# Fitting an antibody to a charged loop surface on a DUF411 protein

A surface that mixes charged side chains with exposed backbone is difficult to bind. Polar groups give up water when they are covered, so the binder must offer them new partners while still packing against the nonpolar patches in between. This bacterial DUF411 domain-containing protein poses that problem at a site made mostly of loops, where arginines lie near an acidic stretch.

Target sequence: MVTVYLASLPSVQAAETVDATLYKNPSCRCCDQYAAYLRQYDYEIKVTETPNLRQFKAEHGVPSRLQSCHTMLLDGYVIEGHVPVGVINKLLDERPEIRGVSLPGMPQGSPGMSGQKREPFVIYAITDDEMSIYATD

Starting antibody Fv: VH: EVKLLESGPGLVQPSQTLSLTCTVSGFNRSLGFPSWVRQPPGKGLEWIAAIWGWAAPPYNSALKSRLSINRDTSKSQVFLKMNSLQTEDTAIYFCTREEFMARAWYWGPGTMVTVSS VL: DIQMTQSPPSLSASLGDKVTITCQASQDYFFSDAWYQQKPGKAPRQLIRYDRAGTLGTPSRFSGSGSGRDFSFSISNVASEDIASYYCLQWWFQLTFGAGTKLEIK

The two are predicted to dock like this:
């Protein structure tokens, strides 16, 4: 009697595509470098230039003190500035009830920026009423 | 309705320490981004200090060595202390607050501080 | 430290004129600029927000614009109630006011 073993192939489940649109002023080169950085981690980033970036940030609830040179919409979240990919992965894993996250300004050594990192990055949660820390990197 | 009200000593002498209090009413969220701004008679607006989230408070660099800003959220109050007063510190002192979403800036009516012997 | 160069320091206008006030920052900052009106004996009032929108109660004849480190404020159809001092503000890390512009009606 011969027993035939059927080996099941591992099923390959299509990875869920996470669509992201990065909004920038036409002249922002560090914004392009940030998009390239995220693409290295398999994010699909559409870069959109807008002359109305100030109004866009206001409409998406980015507080004035948390702003950076670009704003990205990613899977229902607002990503303001040069947020490291590890923090984005944490955000998408945890799915907190916040508007998004911000790394304000263009800190030296942040993704898409030149220079050496000199201090830990403080990434803030974007909410409606209070500044709070989401992560440090 | 959000209201801000400054209180202070009015008349002080040179070398004394100024203590100002801003009381906020009609607001049931956190204080937003508080600031102090002064205006000497006949002159423009000069920012003094702010409270900025978790970061150390930013101060006007020309005044920084004499300044301290603090808050007491349980009393809805913001405080300014300025040491070593001089006559050029004579001004109307305003407290002001940027709403977190920058949809509004609230200002108190100001309090006059006169530094004179 | 960011410095704000506001010009002109004073303006004299006729009713119905269009006037323009300018500010230039000494270094780059991010979309944190606004325009204020101050009438004698009153606290300043924000007219133009960082997103270039007017605040509640700001007439549509007031407008703001800007690019890079340069931004401007215009009043079209100047009226007598516009007699005031006007200030630009930026507040990226520090807060810095322009020196102000006094508007008078001739």
């Amino acid at each position: 009697m011969v027993t035939v073993y059927l080996a099941s192939l591992p099923s390959v489940q299509a990875a869920e595509t996470v669509d992201a649109t990065l909004y920038k002023n036409p002249s922002c080169r560090c914004c392009d470098q940030y998009a390239a950085y995220l693409r290295q981690y398999d994010y699909e980033i559409k870069v959109t230039e807008t002359p109305n970036l100030r109004q866009f940030k206001a409409e998406h609830g980015v507080p004035s003190r948390l702003q950076s040179c670009h704003t990205m919409l990613l899977d229902g979240y607002v990503i303001e500035g040069h947020v490291p990919v590890g923090v984005i992965n944490k955000l998408l894993d945890e799915r907190p009830e916040i508007r998004g996250v911000s790394l304000p300004g263009m800190p030296q050594g942040s993704p898409g920026m030149s220079g050496q990192k000199r201090e830990p990055f403080v990434i803030y949660a974007i909410t409606d009423d209070e500044m709070s820390i989401y992560a440090t990197d | 309705e959000v209201k801000l009200l400054e209180s202070g000593p009015g008349l002080v002498q040179p070398s004394q320490t100024l203590s100002l209090t801003c009381t906020v009413s009609g607001f049931n969220r956190s204080l937003g981004f508080p600031s102090w701004v002064r205006q000497p008679p006949g002159k423009g607006l000069e920012w003094i200090a702010a409270i900025w989230g978790w970061a150390a408070p930013p101060y006007n660099s020309a005044l920084k060595s004499r300044l301290s800003i603090n808050r007491d959220t349980s009393k809805s109050q913001v405080f300014l202390k300025m040491n070593s007063l001089q006559t050029e510190d004579t001004a109307i002192y305003f407290c002001t607050r940027e709403e977190f979403m920058a949809r509004a800036w609230y200002w108190g009516p100001g309090t006059m501080v006169t530094v004179s012997s | 430290d960011i410095q704000m160069t506001q010009s002109p320091p004073s303006l004299s206008a006729s009713l119905g004129d269009k006037v323009t006030i300018t500010c230039q920052a000494s270094q780059d900052y991010f979309f944190s600029d606004a325009w204020y009106q101050q009438k004698p004996g009153k606290a300043p009032r924000q007219l133009i927000r960082y997103d270039r929108a007017g605040t509640l109660g700001t007439p549509s004849r007031f407008s703001g614009s800007g690019s890079g480190r340069d931004f401007s404020f215009s009043i079209s159809n100047v009226a007598s109630e516009d007699i005031a001092s006007y200030y630009c503000l930026q507040w990226w890390f520090q807060l810095t006011f322009g020196a102000g512009t006094k508007l008078e009606i001739k």

The structures and effects described here come from computation, and however plausible, they remain unverified by measurement. Binder residues carry H: for the heavy chain or L: for the light chain, and target residues have no prefix. Numbering is sequential along each chain. Each mutant is built on, and compared with, the best design so far, called the incumbent.

## L:D33K and L:R52K

After L:D33K and L:R52K, the binder is predicted to show a large loss in affinity relative to the incumbent. In the starting design, L:D33 in CDR-L1 forms a salt bridge with R54, while L:R52 in CDR-L2 lies against that arginine despite their like charge. The mutant has no reliable pose. Placing lysines at both positions probably turns attraction into repulsion.

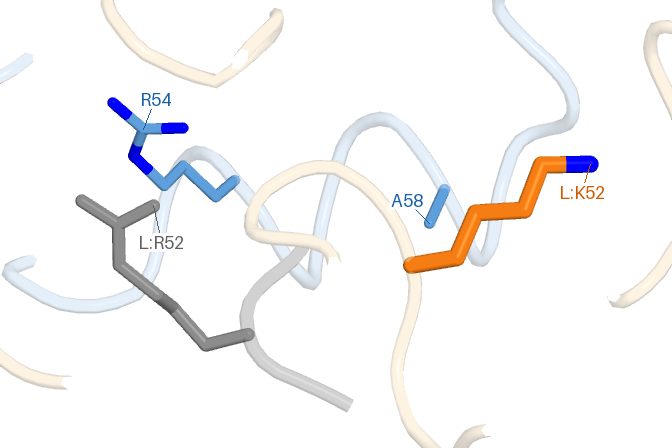
L:R52K laid onto the incumbent's pose near R54 and A58, with the old side chain gray, the new one orange and target residues blue. Only one of the repeated predictions is pictured each time, with dashes for its possible hydrogen bonds; only those that persist from model to model count as bonds in the text.

## H:E98S and L:S32N

Predicted affinity for the H:E98S, L:S32N mutant goes down sharply. H:E98 in CDR-H3 hydrogen-bonds to S64 and pairs with the charge of R65, while L:S32 bonds to the S64 backbone. Serine lacks glutamate's reach and charge, and asparagine may crowd the space at L:32. Both changes affect the same target loop, and the model cannot place the mutant with confidence.

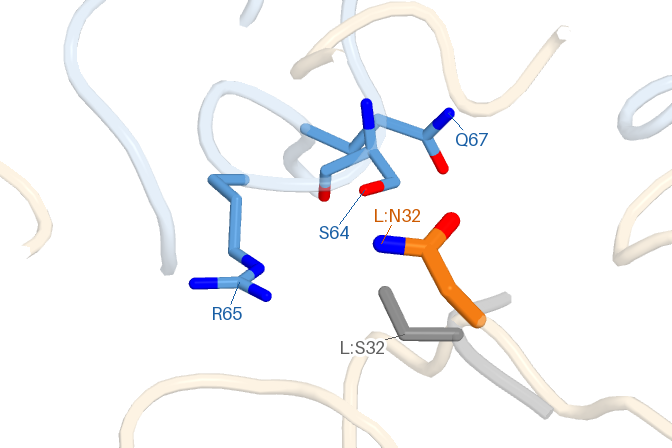
L:S32N overlaid on the incumbent's pose beside S64, R65 and Q67.

## H:E98N and L:R52K

Basically, H:E98N with L:R52K pushes predicted binding far downward. Asparagine can form hydrogen bonds but cannot replace the salt bridge to R65, whereas lysine keeps the existing charge near R54. The lost carboxylate is the likelier cause, though no dependable pose emerges to support this.

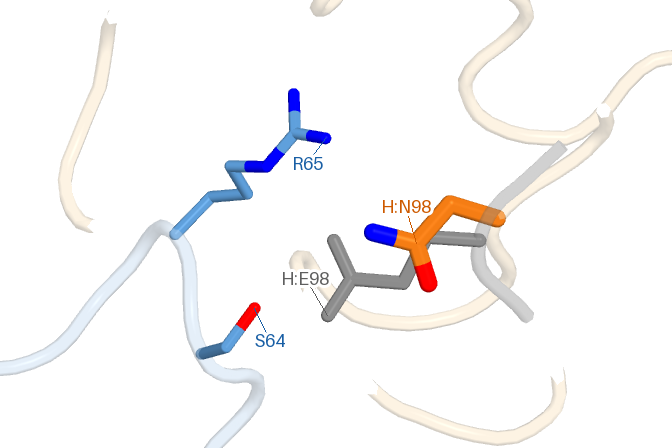
H:E98N overlaid on the incumbent's pose beside S64 and R65.

## H:F100Y and L:Y50T

With H:F100Y and L:Y50T, the binder is expected to lose affinity relative to the incumbent. H:F100 in CDR-H3 rests against D128, D129 and E130. L:Y50 in CDR-L2 touches Q67 and bonds to R54 through its backbone. Threonine could keep that bond but offers less packing surface. The new pose is too uncertain to show which change matters.

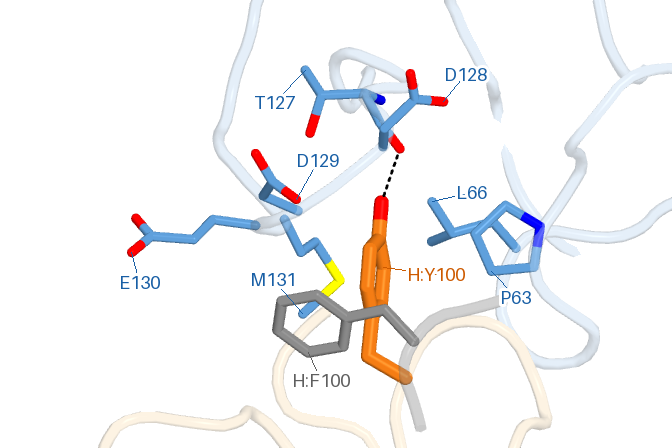
H:F100Y near P63, L66 and the stretch from T127 to M131.

## H:F100Y and L:F31L

Predicted affinity for the H:F100Y, L:F31L mutant drops steeply. L:F31 in CDR-L1 lies against L53, R54 and K57, where a flat ring suits the long hydrocarbon portions of the side chains. Leucine may cover them less well, but the pose is unresolved and the added hydroxyl at H:100 could also contribute.

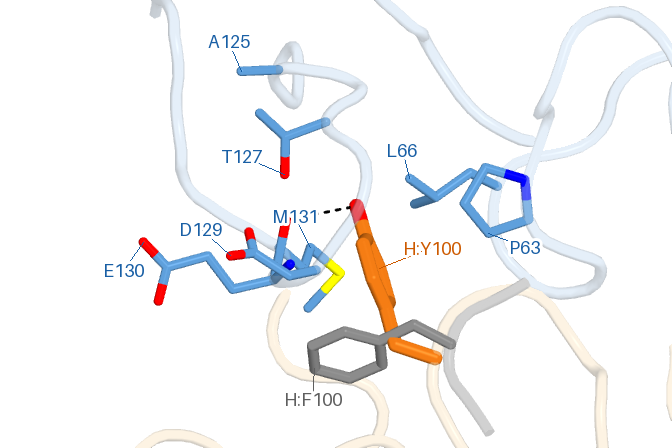
H:F100Y near P63, L66, D129, E130 and M131.

## L:F30M and L:S32G

Together, L:F30M and L:S32G push modelled binding far downward. L:F30 covers S68, C69, G105 and M106, and L:S32 bonds to the S64 backbone. A flexible chain replaces the ring and glycine removes the hydroxyl, which may loosen CDR-L1. No convincing arrangement of the complex is found.

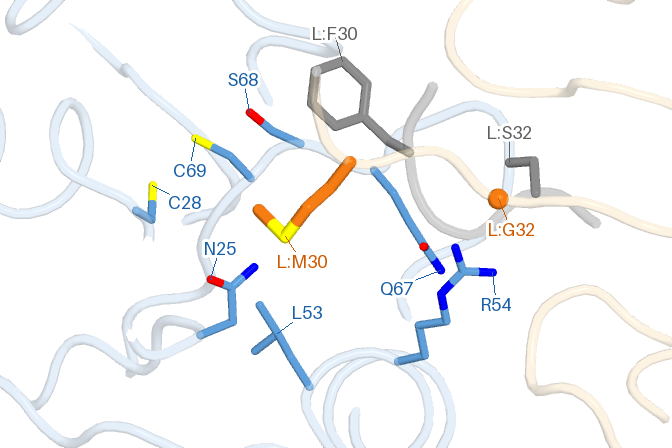
L:F30M and L:S32G near R54, Q67, S68 and C69.

## L:F30I and L:R52S

After L:F30I and L:R52S, the binder is predicted to suffer a large loss in affinity. Isoleucine reshapes the contact with the S68 and M106 patch. Serine removes a like charge beside R54, but also the long side chain that lay against it. With the pose in doubt, we can say only that relieving the repulsion is not enough in this pairing.

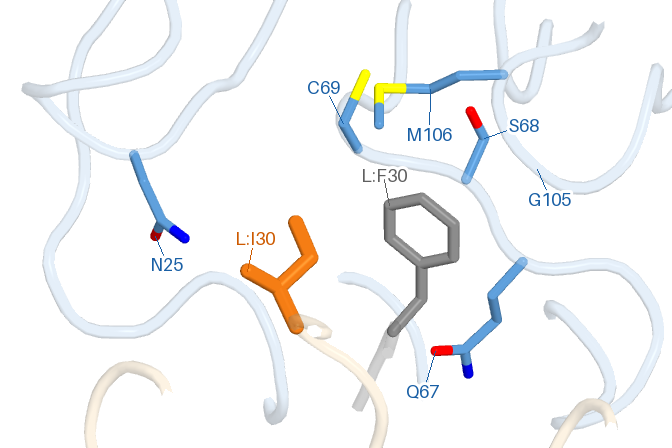
L:F30I superimposed on the incumbent's pose near S68, C69, G105 and M106.

## H:F33W and L:F31M

Predicted affinity for the H:F33W, L:F31M mutant goes down. H:F33 in CDR-H1 fits against R65 and M131, where tryptophan may be too bulky, and methionine removes the ring beside L53, R54 and K57. Both explanations are tentative because the mutant's placement is unreliable.

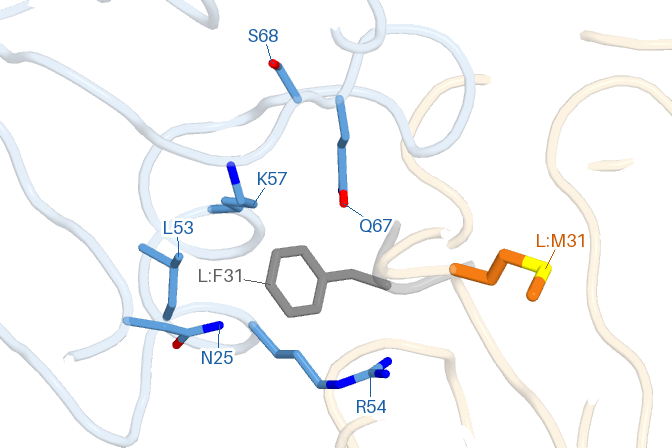
L:F31M superimposed on the incumbent's pose near L53, R54 and K57.

## L:F30Y and L:F31Y

Basically, L:F30Y with L:F31Y leaves predicted binding about where it was. L:Y30 keeps S68, G105 and M106 but loses C69. L:Y31 preserves the old packing and adds a hydrogen bond to N25 and a backbone bond to R54. Elsewhere, H:W54 loses its bond to the M131 backbone. Gains and losses appear to cancel, and the starting design remains the incumbent.

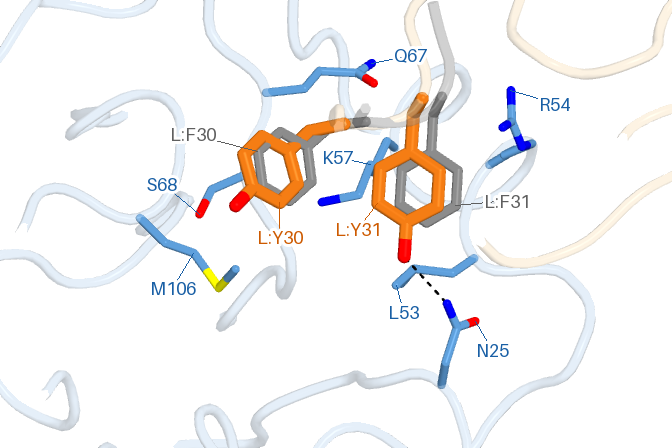
L:F30Y and L:F31Y among N25, L53, R54, K57, S68 and M106.

## H:F100N and L:Y50F

With H:F100N and L:Y50F, the binder is expected to fall far below the incumbent in affinity. Asparagine gives up the broad face that covers D128 through E130, while phenylalanine removes only a hydroxyl from the ring beside Q67. The first seems the more disruptive change, but there is no trustworthy pose to check it against.

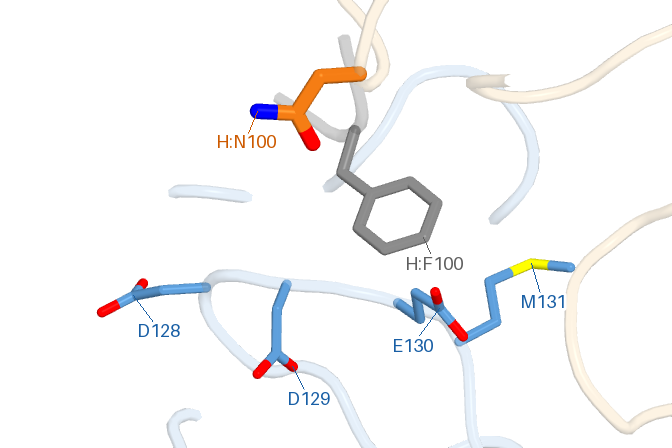
H:F100N beside D128, D129, E130 and M131.

## H:E98F and L:W91E

Predicted affinity for the H:E98F, L:W91E mutant falls sharply. L:W91 in CDR-L3 bonds to S64 and lies against S64 and R65, the same residues that H:E98 engages. The mutant effectively swaps the places of an acid and a ring. It finds no settled pose, suggesting that a negative charge near R65 must also be properly positioned.

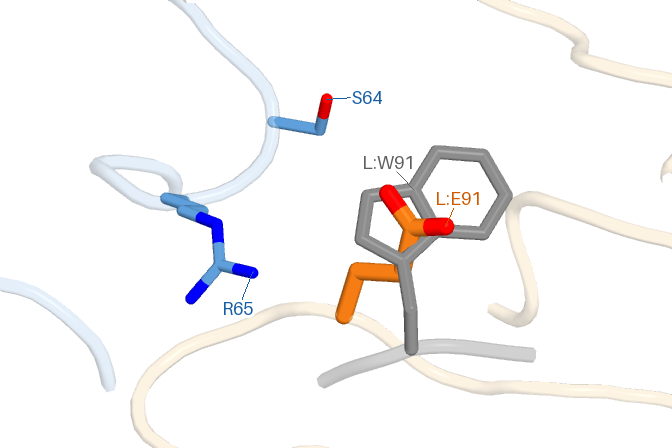
L:W91E beside S64 and R65.

## H:L31H and H:W52I

The pair H:L31H and H:W52I pushes predicted binding upward. In CDR-H1, leucine made no lasting contact, whereas histidine reaches E130. In CDR-H2, isoleucine keeps tryptophan's contact with R65 but gives up M131. H:W54 leaves S132, I133 and its bond to M131, bonding instead to the R65 backbone and touching P104. H:M101 picks up P63.

The smaller residue may let CDR-H2 resettle, although the two contributions cannot be separated. Both changes pass into the new incumbent.

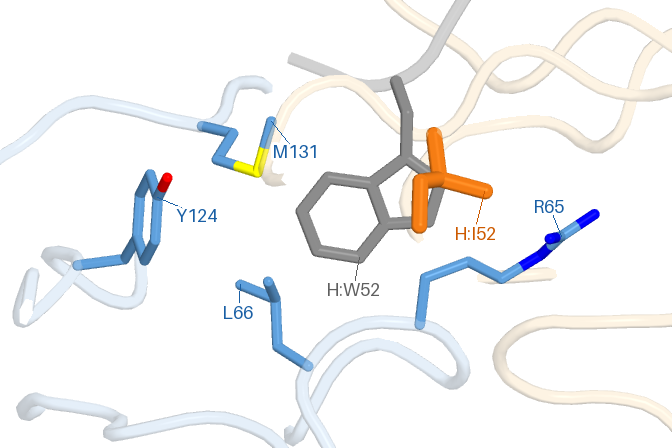
H:W52I near R65, L66, Y124 and M131.

## H:S30Y and H:F33Y

After H:S30Y and H:F33Y, the binder is predicted to show a large loss in affinity. In this incumbent, H:S30 has no steady partner and H:F33 rests on R65. A hydroxyl added at H:33 might crowd that contact, but the modelled complex is too uncertain to assign the cause.

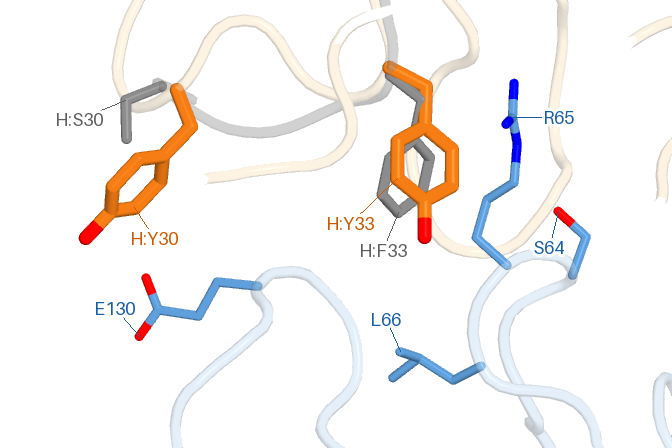
H:S30Y and H:F33Y laid onto the incumbent's pose near S64, R65, L66 and E130.

## H:E98Y and H:R103Y

Predicted affinity for the H:E98Y, H:R103Y mutant goes down steeply. H:R103 in CDR-H3 only grazes D128, whereas H:E98 holds S64 and R65. The mutant lacks a credible pose, plausibly because tyrosine at H:98 adds bulk and leaves R65 without its countercharge.

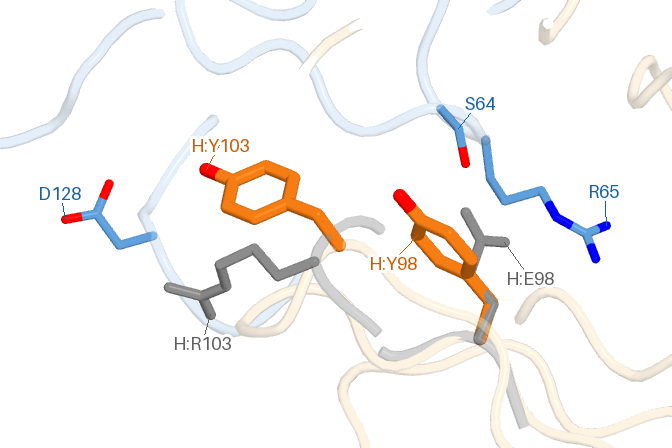
H:E98Y and H:R103Y laid onto the incumbent's pose near S64, R65 and D128.

## H:E98W and L:F30M

Basically, H:E98W with L:F30M drives computed binding far downward. Tryptophan removes the salt bridge to R65, and methionine replaces a ring that now touches Q67, S68, C69 and M106. The pose is again undetermined. Small, polar and aromatic replacements for H:E98 have all fared badly, which points to its charge, although each came with a second change.

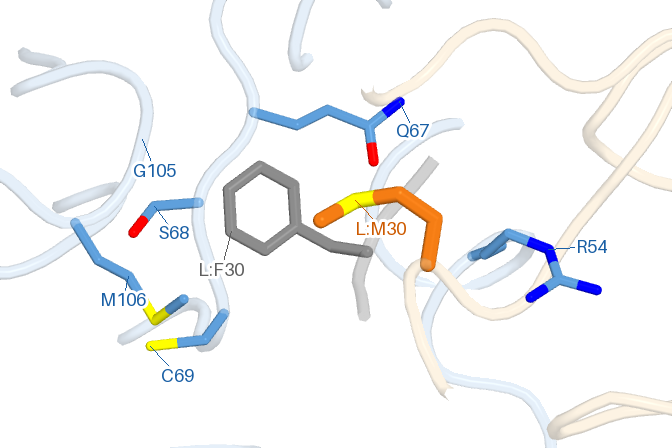
L:F30M overlaid on the incumbent's pose near Q67, S68, C69 and M106.

## H:W54D and L:F30I

After H:W54D and L:F30I, the binder is predicted to gain affinity over the incumbent. H:W54 had bonded to the R65 backbone and touched P104 and Y124. Aspartate instead lies against S132 and I133 and bonds to the I133 backbone, a natural partner for a carboxylate. L:I30 gives up the ring's packing and makes a backbone bond to R54.

H:S30 regains its bond to D129 and H:F33 meets P63, while H:M101 loses D128, L:Y50 loses A58, and L:G68 loses a backbone bond to R54. Since L:F30I also appeared in a much weaker mutant, its effect may depend on the surrounding changes. Both changes are carried forward.

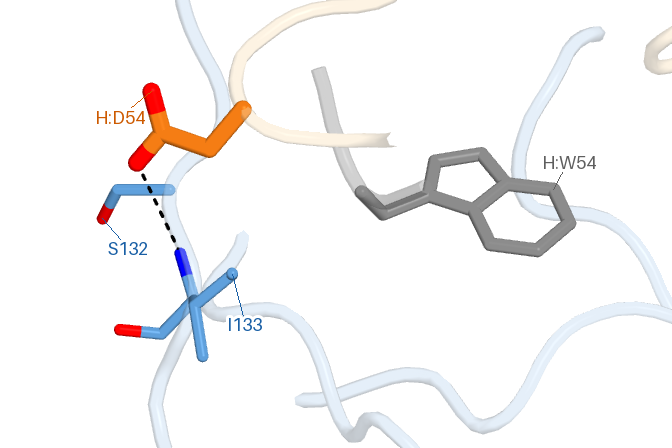
H:W54D beside S132 and I133, with the previous binder laid onto the new pose.

## H:S30Y and L:W91I

Predicted affinity for the H:S30Y, L:W91I mutant goes up. H:Y30 trades serine's bond to the D129 backbone for packing across D128 and D129, and neighboring H:H31 gains hydrogen bonds to D129 and E130. L:I91 still touches S64 but loses the hydrogen bond to it and the contact with R65. H:F33, H:F100 and H:M101 let go of P63, E130 and G61, respectively.

A closer fit of CDR-H1 to the acidic loop may outweigh these losses. H:S30Y fared poorly alongside H:F33Y, so it does not guarantee a gain. Both changes are kept.

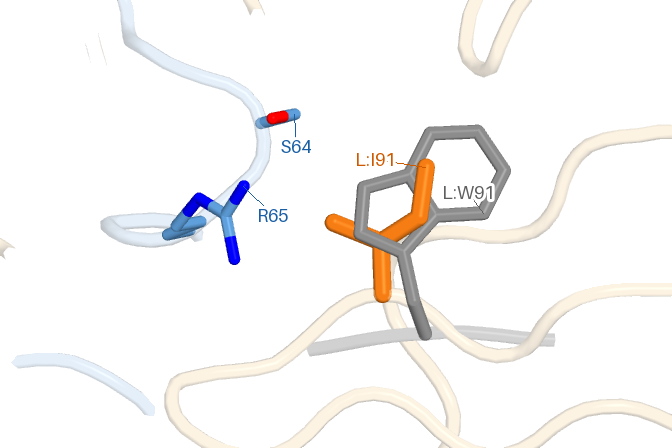
L:W91I beside S64 and R65.

## What this target asks of a binder

The best design overall carries H:S30Y, H:L31H, H:W52I, H:W54D, L:F30I and L:W91I. It has a confidently modelled interface and is predicted to bind far better than the starting design.

Its sequences: VH: EVKLLESGPGLVQPSQTLSLTCTVSGFNRYHGFPSWVRQPPGKGLEWIAAIIGDAAPPYNSALKSRLSINRDTSKSQVFLKMNSLQTEDTAIYFCTREEFMARAWYWGPGTMVTVSS VL: DIQMTQSPPSLSASLGDKVTITCQASQDYIFSDAWYQQKPGKAPRQLIRYDRAGTLGTPSRFSGSGSGRDFSFSISNVASEDIASYYCLQIWFQLTFGAGTKLEIK

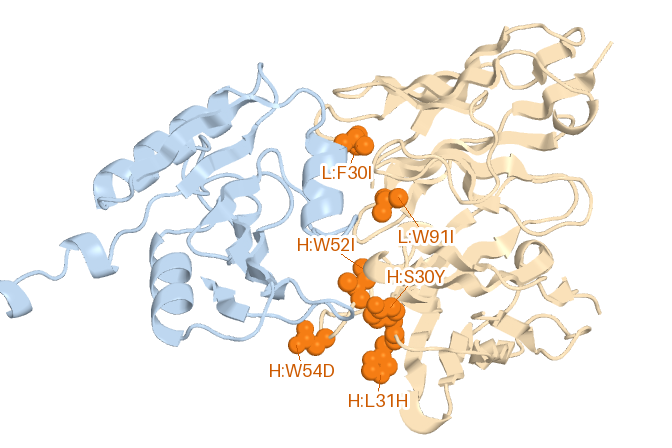
The whole final complex, with the target pale blue, the binder pale orange and side chains that differ from the start as orange spheres.

The predictions favor an acid facing each of the two central arginines: H:E98 for R65, and L:D33 for R54. The S64 loop takes hydrogen bonds from H:E98 and the small hydroxyl side chain of L:S32. Along the acidic stretch from D128 to E130, the models favor rings at H:Y30 and H:F100 and a hydrogen-bonding side chain at H:H31. A short carboxylate at H:D54 suits the exposed backbone of I133.

Aromatic packing completes the interface. H:F33 covers E130 and M131, L:Y50 meets A58, S64 and Q67, and L:F31 now lies against Q67, S68 and G105. L:W92 and L:F93 surround P104. Larger is not always better, since the favored design has compact isoleucines in place of tryptophans at H:52 and L:91.

The predictions argue against neutralizing H:E98, reversing the charge at L:33, enlarging H:F33, or replacing L:S32, L:F31 or H:F100 with very different side chains. Because every mutant combined two changes, these preferences are inferences from combinations rather than isolated effects.